# A nanobody against a DUF4265 protein, substitution by substitution

The starting design is a nanobody that sets all three CDRs, and some framework, against a DUF4265 domain-containing protein from Actinomycetes.

Target sequence: MRTVFVFPTGERAETVASLDRYLPKQRNPWTLDGNLYIDIEDEQTGYLFSDWDPEDVAILEAAVGHHPTWAVQIDISGRIDGTTEVHRMIALLLEHGGVATDDYTPHPWTLPEILSGAVDGLRFFDFRGYRELTREDERF

Starting nanobody: QLQLVESGGGLVQAGGSMRLSCAASRNIRFFIMGWHRQAPGKQRELVAKIVADSTWYADSVKGRFTISRDNTKNTVYLQMNSLKVEDTAVYYCAAKRTETSDIYWGQGTQVTVSS

This is the structural model for those sequences.
């Protein structure tokens, strides 16, 4: 399952309130049309950075200005493309700043970068591009 | 500074199965991981690669080999089924960051398929 993480500026409680308003009658976790599955991941549960290299966490820390202790995790169903839905959720969650990461690079994406396109030839949540790159790089 | 150590190679009869493992010295999240092989007198060839949940296989191994990864154990696997004598080679684990061009190589493990 494809996944993105969102690190909004502001308090955890404000993010929860935004999700509750946008996805009413849902509790943590939330769903969007049964195709996105949205939850808050907290560091104290031990899951948030369990499979991150410390150097990659440091890249994120430099961008955010502190060590994140929570994030919004968005899992995307294989039944849809998901790009439009992800962009919609990211626009909501990053309205007042913050960054997001995808499955492919540790780059901390800002909302302007996500909306405007590429950073060094890469795009946010570009699962098709990486699938094609995998096919094209036979020498790897 | 990524070190890769392959294991699980050895001698197997044609039609048999074998699983190779590749232990990485660091987290492999955000890496393209791959298996290459080099048979005697041949050039090294890519057999399989994986990035996130996307996989690729050479035509010669499709349907017989499966690449997988466990990021929590920093390990990549190659499950090889229905082995043929032509699969005899040294198998190498390789890793590349998705955002860079540097490639890290293991030392290799011998797989020998006897008839």
């Amino acid at each position: 399952m494809r996944t993105v993480f969102v690190f909004p500026t502001g308090e955890r409680a404000e993010t929860v309130a935004s999700l509750d308003r946008y996805l009413p009658k849902q509790r943590n976790p939330w769903t969007l049309d049964g195709n996105l599955y949205i939850d808050i991941e907290d560091e104290q549960t031990g899951y948030l950075f369990s499979d991150w290299d410390p150097e990659d966490v440091a890249i994120l820390e430099a961008a955010v200005g502190h060590h994140p202790t929570w994030a919004v995790q968005i899992d995307i169903s294989g039944r849809i493309d998901g790009t439009t839905e992800v962009h919609r959720m990211i626009a909501l969650l990053l309205e007042h700043g913050g960054v997001a990461t995808d499955d492919y690079t540790p780059h901390p994406w800002t909302l302007p970068e996500i909306l405007s396109g590429a950073v060094d030839g890469l795009r946010f949540f570009d699962f098709r591009g990486y699938r094609e790159l995998t096919r094209e790089d036979e020498r790897f | 500074q990524l070190q890769l150590v392959e294991s699980g190679g050895g001698l197997v009869q044609a039609g048999g199965s074998m699983r190779l493992s590749c232990a990485a010295s660091r987290n492999i999240r955000f890496f393209i991981m791959g298996w290459h092989r080099q048979a005697p007198g041949k050039q090294r060839e890519l057999v399989a690669k994986i990035v996130a949940d996307s996989t690729w296989y050479a035509d010669s191994v499709k349907g017989r080999f499966t690449i997988s990864r466990d990021n929590t154990k920093n390990t990549v696997y190659l499950q090889m089924n229905s082995l043929k004598v032509e699969d005899t080679a040294v198998y190498y684990c390789a890793a590349k960051r998705t955002e860079t061009s540097d490639i890290y190589w293991g030392q290799g493990t011998q797989v020998t398929v006897s008839s």

Numbering is sequential along each chain, with no antibody scheme applied. Every structure and outcome here comes from computation, not from experiment.

CDR1 lies on an acidic surface, where binder R26 pairs with target D53 and E55, and binder R29 with target D51 and D103. Beside them, binder F30 sits between target W52 and the loop from D103 to P106. CDR2 meets the target helix around T134, while the target's last residue, F140, rests among binder I32, H36, L46, K49, A94, K96 and I103.

## F30E+K96L+R97K

The first candidate changes binder F30 in CDR1 and two CDR3 residues: K96, which touches target F140, and R97, which forms a salt bridge with target D56. It ranks far worse than the start and is dropped. The model cannot place it reliably. A glutamate among the target's aspartates is a plausible cause, but the three effects cannot be separated.

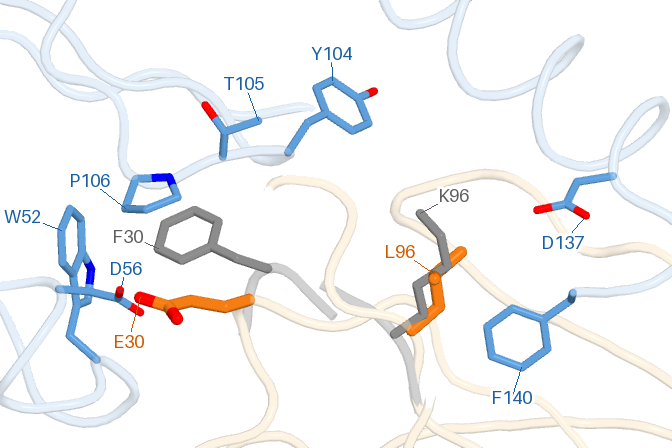
F30E and K96L overlaid on the starting pose near target W52, D56 and F140, with old side chains gray, new ones orange and target residues blue. In every panel, a dashed line is a polar contact in that particular model; the text follows the consensus of the predictions, so the two can differ.

## T98P

Binder T98 in CDR3 hydrogen-bonds to the backbone of target Y104 and touches Y130. Proline leaves the ranking about level, so the start is kept. The ring still meets target Y130 but cannot make the hydrogen bond; small packing gains elsewhere may compensate.

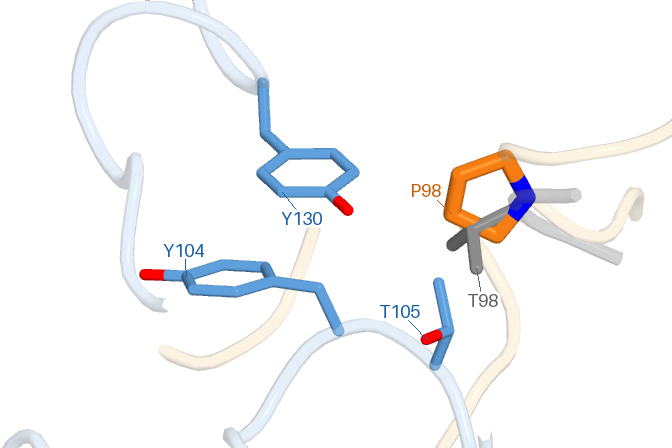
T98P beside target Y104, T105 and Y130.

## R29N+M33L+S54W

In CDR1, R29 bridges target D51 and D103 and M33 grazes target F140, while S54 in CDR2 has no steady partner. By the model, this candidate is less likely to bind, and it is set aside. Its pose is uncertain. Asparagine cannot form the salt bridges, though either other substitution could share the blame.

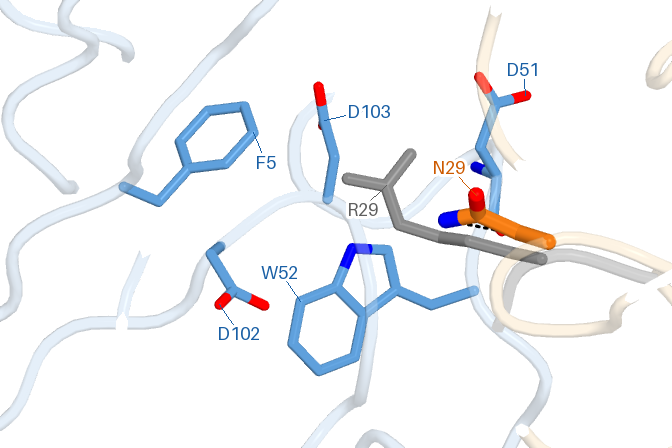
R29N with target D51, W52 and D103.

## V51I

Binder V51 in CDR2 only brushes target Y104, Y130 and T134. Isoleucine ranks about the same and is not kept. It packs against target Y104 and Y130, but binder T98 loses its contact with the latter, perhaps an even trade.

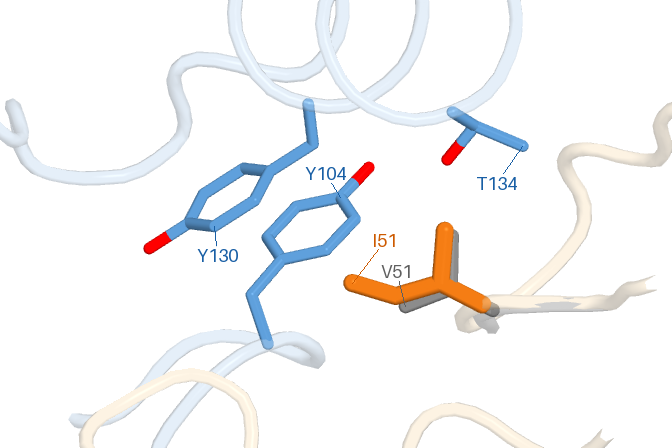
V51I facing target Y104, Y130 and T134.

## A94I

At the base of CDR3, binder A94 touches target F140. Isoleucine is expected to enhance affinity, and this becomes the best design so far. The larger side chain meets the same ring and probably fills the space around it better. Elsewhere, binder R26 gains packing with target D53, and binder E99 with target P106.

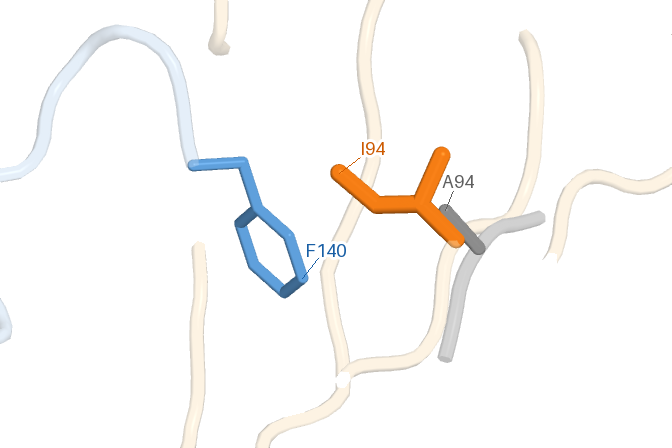
A94I against target F140.

## D53E

Binder D53 in CDR2 hydrogen-bonds to the backbone of target M1. Lengthening it barely moves the ranking, so aspartate stays. Glutamate keeps the bond and adds packing on target M1, apparently to little effect.

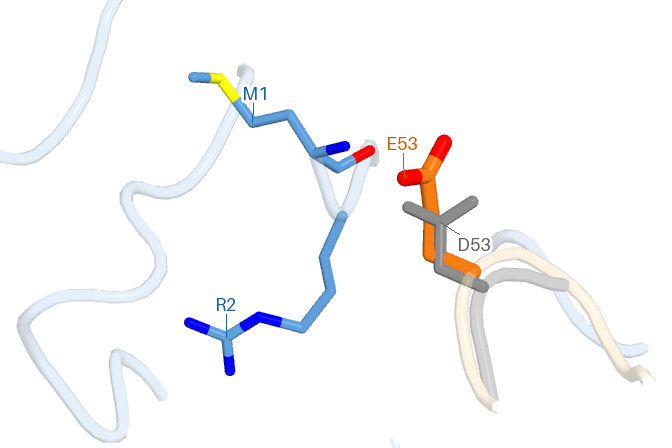
D53E near target M1 and R2.

## R26H+A95L+K96I

Binder R26 in CDR1 pairs with target D53 and E55. In CDR3, A95 grazes target F140, and K96 touches that ring and now pairs with target D137. The candidate ranks far lower than the A94I design and is discarded. No dependable pose emerges. Removing positive charges that face acidic residues may be responsible, but no single substitution is isolated.

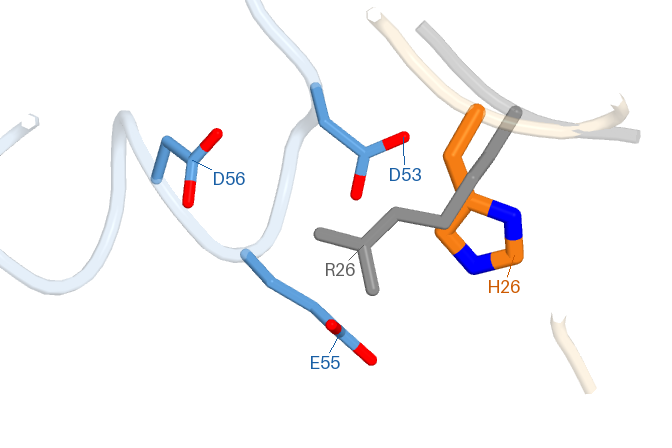
R26H overlaid on the earlier pose, with target D53, E55 and D56.

## F30W

Binder F30 in CDR1 nestles among target W52, D56 and D103 to P106. Tryptophan is expected to hurt badly and is rejected. It keeps most of that packing and adds hydrogen bonds to the backbone of target D102 and T105, while binder R29 loses contact with target W52. The contacts hardly explain so large a drop; the bigger ring may crowd the site.

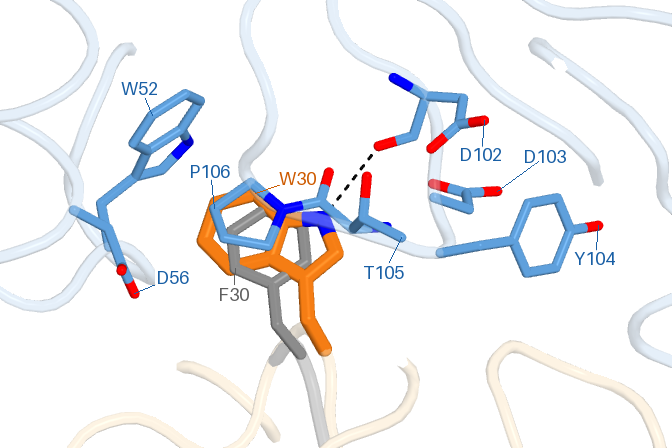
F30W among target W52, D56 and D102 to P106.

## A52V+W56F+I94A

In CDR2, binder A52 touches target Y104, and binder W56 lies on target T134, R135 and E138. The third substitution restores the CDR3 alanine beside target F140. Together they rank higher, and all are carried forward.

Binder V52 now reaches target D103 as well as Y104, and binder F56 covers target R131, T134 and R135. Hydrogen bonds also shift, with binder N27 gaining one to target D53 and binder K49 one to the backbone of target F140. A better-seated CDR2 is a reasonable guess, since isoleucine at 94 was favorable alone, but the credit belongs to the set.

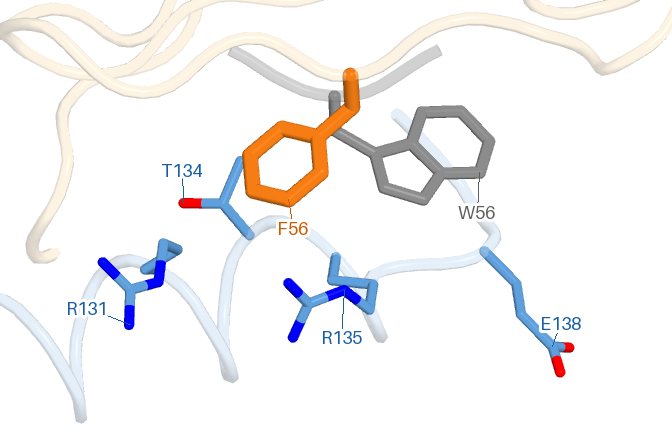
W56F along target R131, T134, R135 and E138.

## F56Y

This candidate adds a hydroxyl to binder F56, the CDR2 ring lying on target R131, T134 and R135. It is expected to reduce affinity, so phenylalanine remains. Tyrosine keeps only target R135, suggesting that the hydroxyl prevents the ring from settling along the helix.

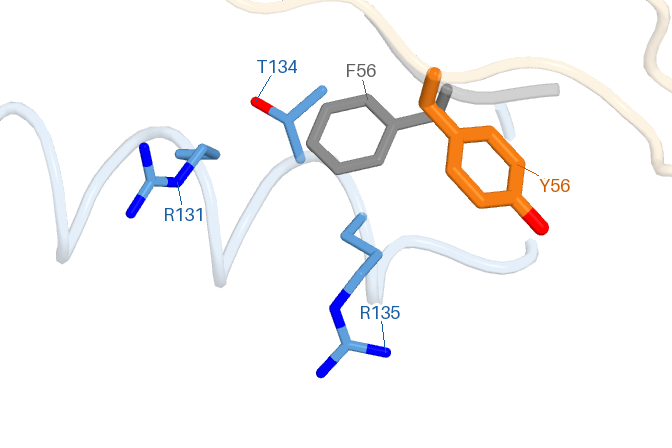
F56Y beside target R131, T134 and R135.

## F30S

Serine replaces the CDR1 ring that sits between target W52 and the Y104 loop. The model finds this candidate far less likely to bind, and it goes no further. Its placement is unreliable, but a small polar side chain presumably leaves the site unfilled.

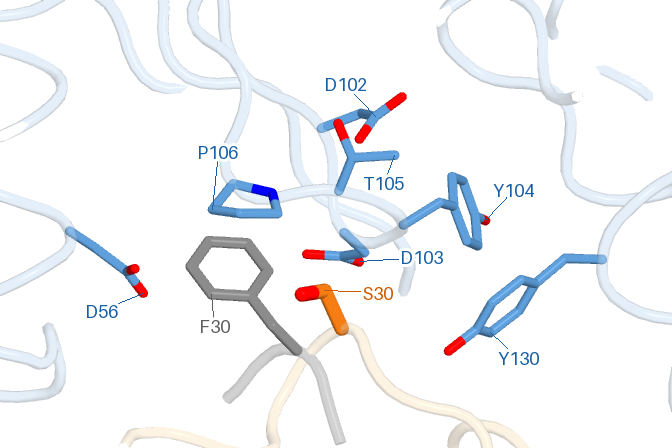
F30S with target D56, D103, Y104 and P106.

## I32F

Binder I32 in CDR1 contacts target F140. With phenylalanine the design ranks worse, and isoleucine is retained. The ring also reaches target Y104, Y130 and T134, and binder D53 gains a salt bridge to target R2. These added contacts do not explain the result, though crowding is possible.

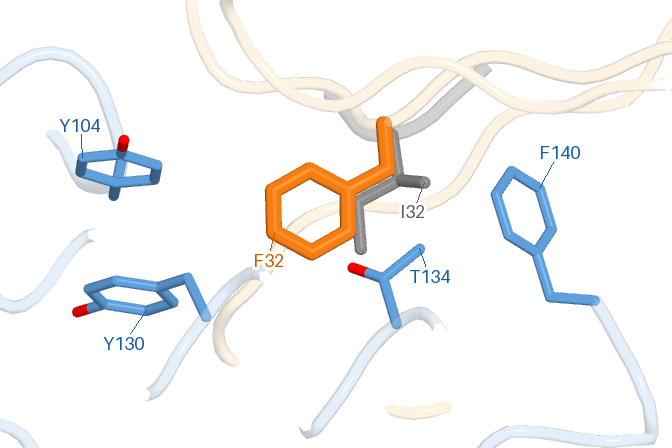
I32F among target Y104, Y130, T134 and F140.

## D53E alongside V52 and F56

In the best design so far, binder D53 in CDR2 only skims target M1 and R2. Glutamate makes no appreciable difference to the ranking and is not adopted. It hydrogen-bonds to the backbone of target M1 and forms a salt bridge with R2, but contacts at a possibly mobile chain end may be worth little.

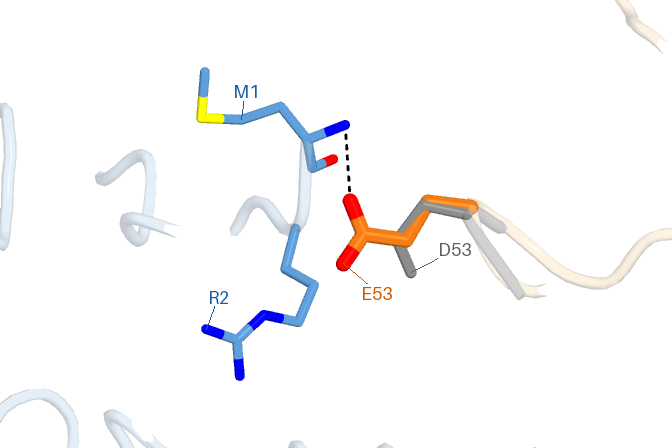
D53E with target M1 and R2.

## S54D

Binder S54 in CDR2 now rests against target R131. Aspartate is expected to help, and the candidate becomes the best design so far. It keeps the packing and adds a salt bridge to that arginine, the likely source of the gain, although binder I103 loses contact with target R139.

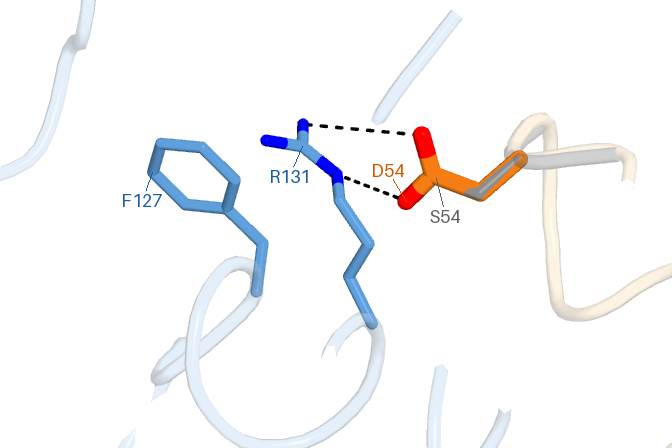
S54D near target F127 and R131.

## K49M

Binder K49 in CDR2 hydrogen-bonds to the backbone of target T134, D137 and F140. Methionine ranks far lower, so lysine stays. It packs against target T134, R135 and F140 but makes none of those bonds, and binder F56 loses target R131 and T134. The lysine's amino group probably organizes the target's tail in a way that packing cannot.

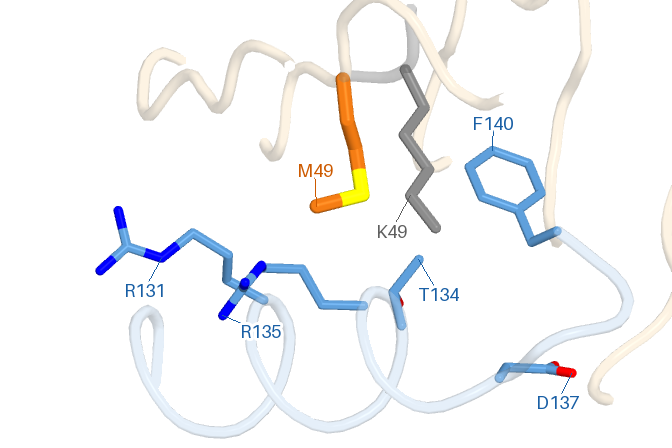
K49M with target T134, R135, D137 and F140.

## E99Q

Binder E99 in CDR3 lightly touches target Y104, T105 and P106. The ranking is essentially unchanged with glutamine, which is not kept. Its contacts, to target T105, D120, L122 and Y130, are just as faint, suggesting a peripheral position.

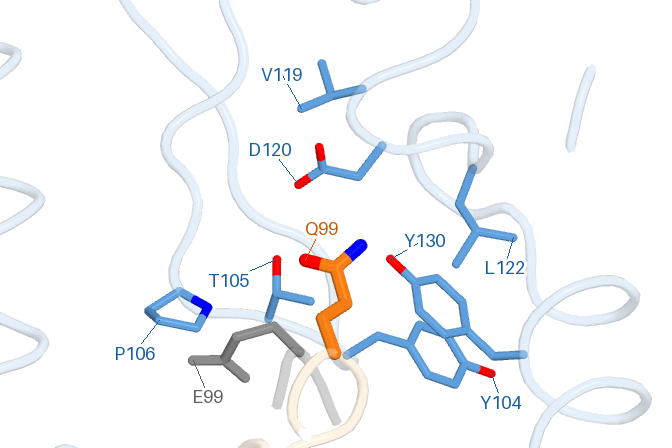
E99Q near target T105, D120, L122 and Y130.

## A52V+S54D+W56F

The best design overall differs from the start by these three CDR2 substitutions. It ranks far higher, and its interface is predicted with confidence.

Final nanobody: QLQLVESGGGLVQAGGSMRLSCAASRNIRFFIMGWHRQAPGKQRELVAKIVVDDTFYADSVKGRFTISRDNTKNTVYLQMNSLKVEDTAVYYCAAKRTETSDIYWGQGTQVTVSS

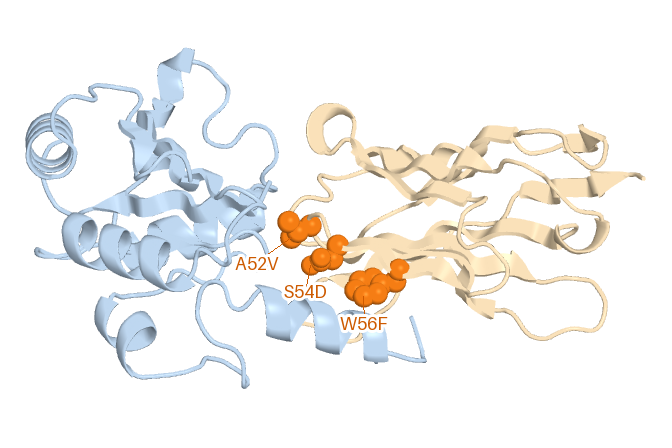
The final complex, with the target pale blue, the binder pale orange and the A52V, S54D and W56F side chains as orange spheres.

## What this target wants from a binder

The predictions favor charge matched locally: arginines at binder 26, 29 and 97 facing the target's acidic patch, and aspartate at binder 54 facing target R131. The strongest single-substitution evidence supports phenylalanine at binder 30, between target W52 and the Y104 loop, and lysine at binder 49, bonding to the backbone of the target's tail.

They also favor phenylalanine at binder 56 along the helix, accompanied by valine at 52, and a largely nonpolar cradle for target F140, with isoleucine at binder 32 and alanine or isoleucine at 94.

By the model, the things to avoid are a much smaller or larger residue at binder 30, loss of the amino group at 49, a hydroxyl on the ring at 56 and an aromatic ring at 32. Stripping positive charge from CDR1 or CDR3 also looks costly, though it is tested only in combinations. Extra contacts with the target's N-terminus bring no predicted gain.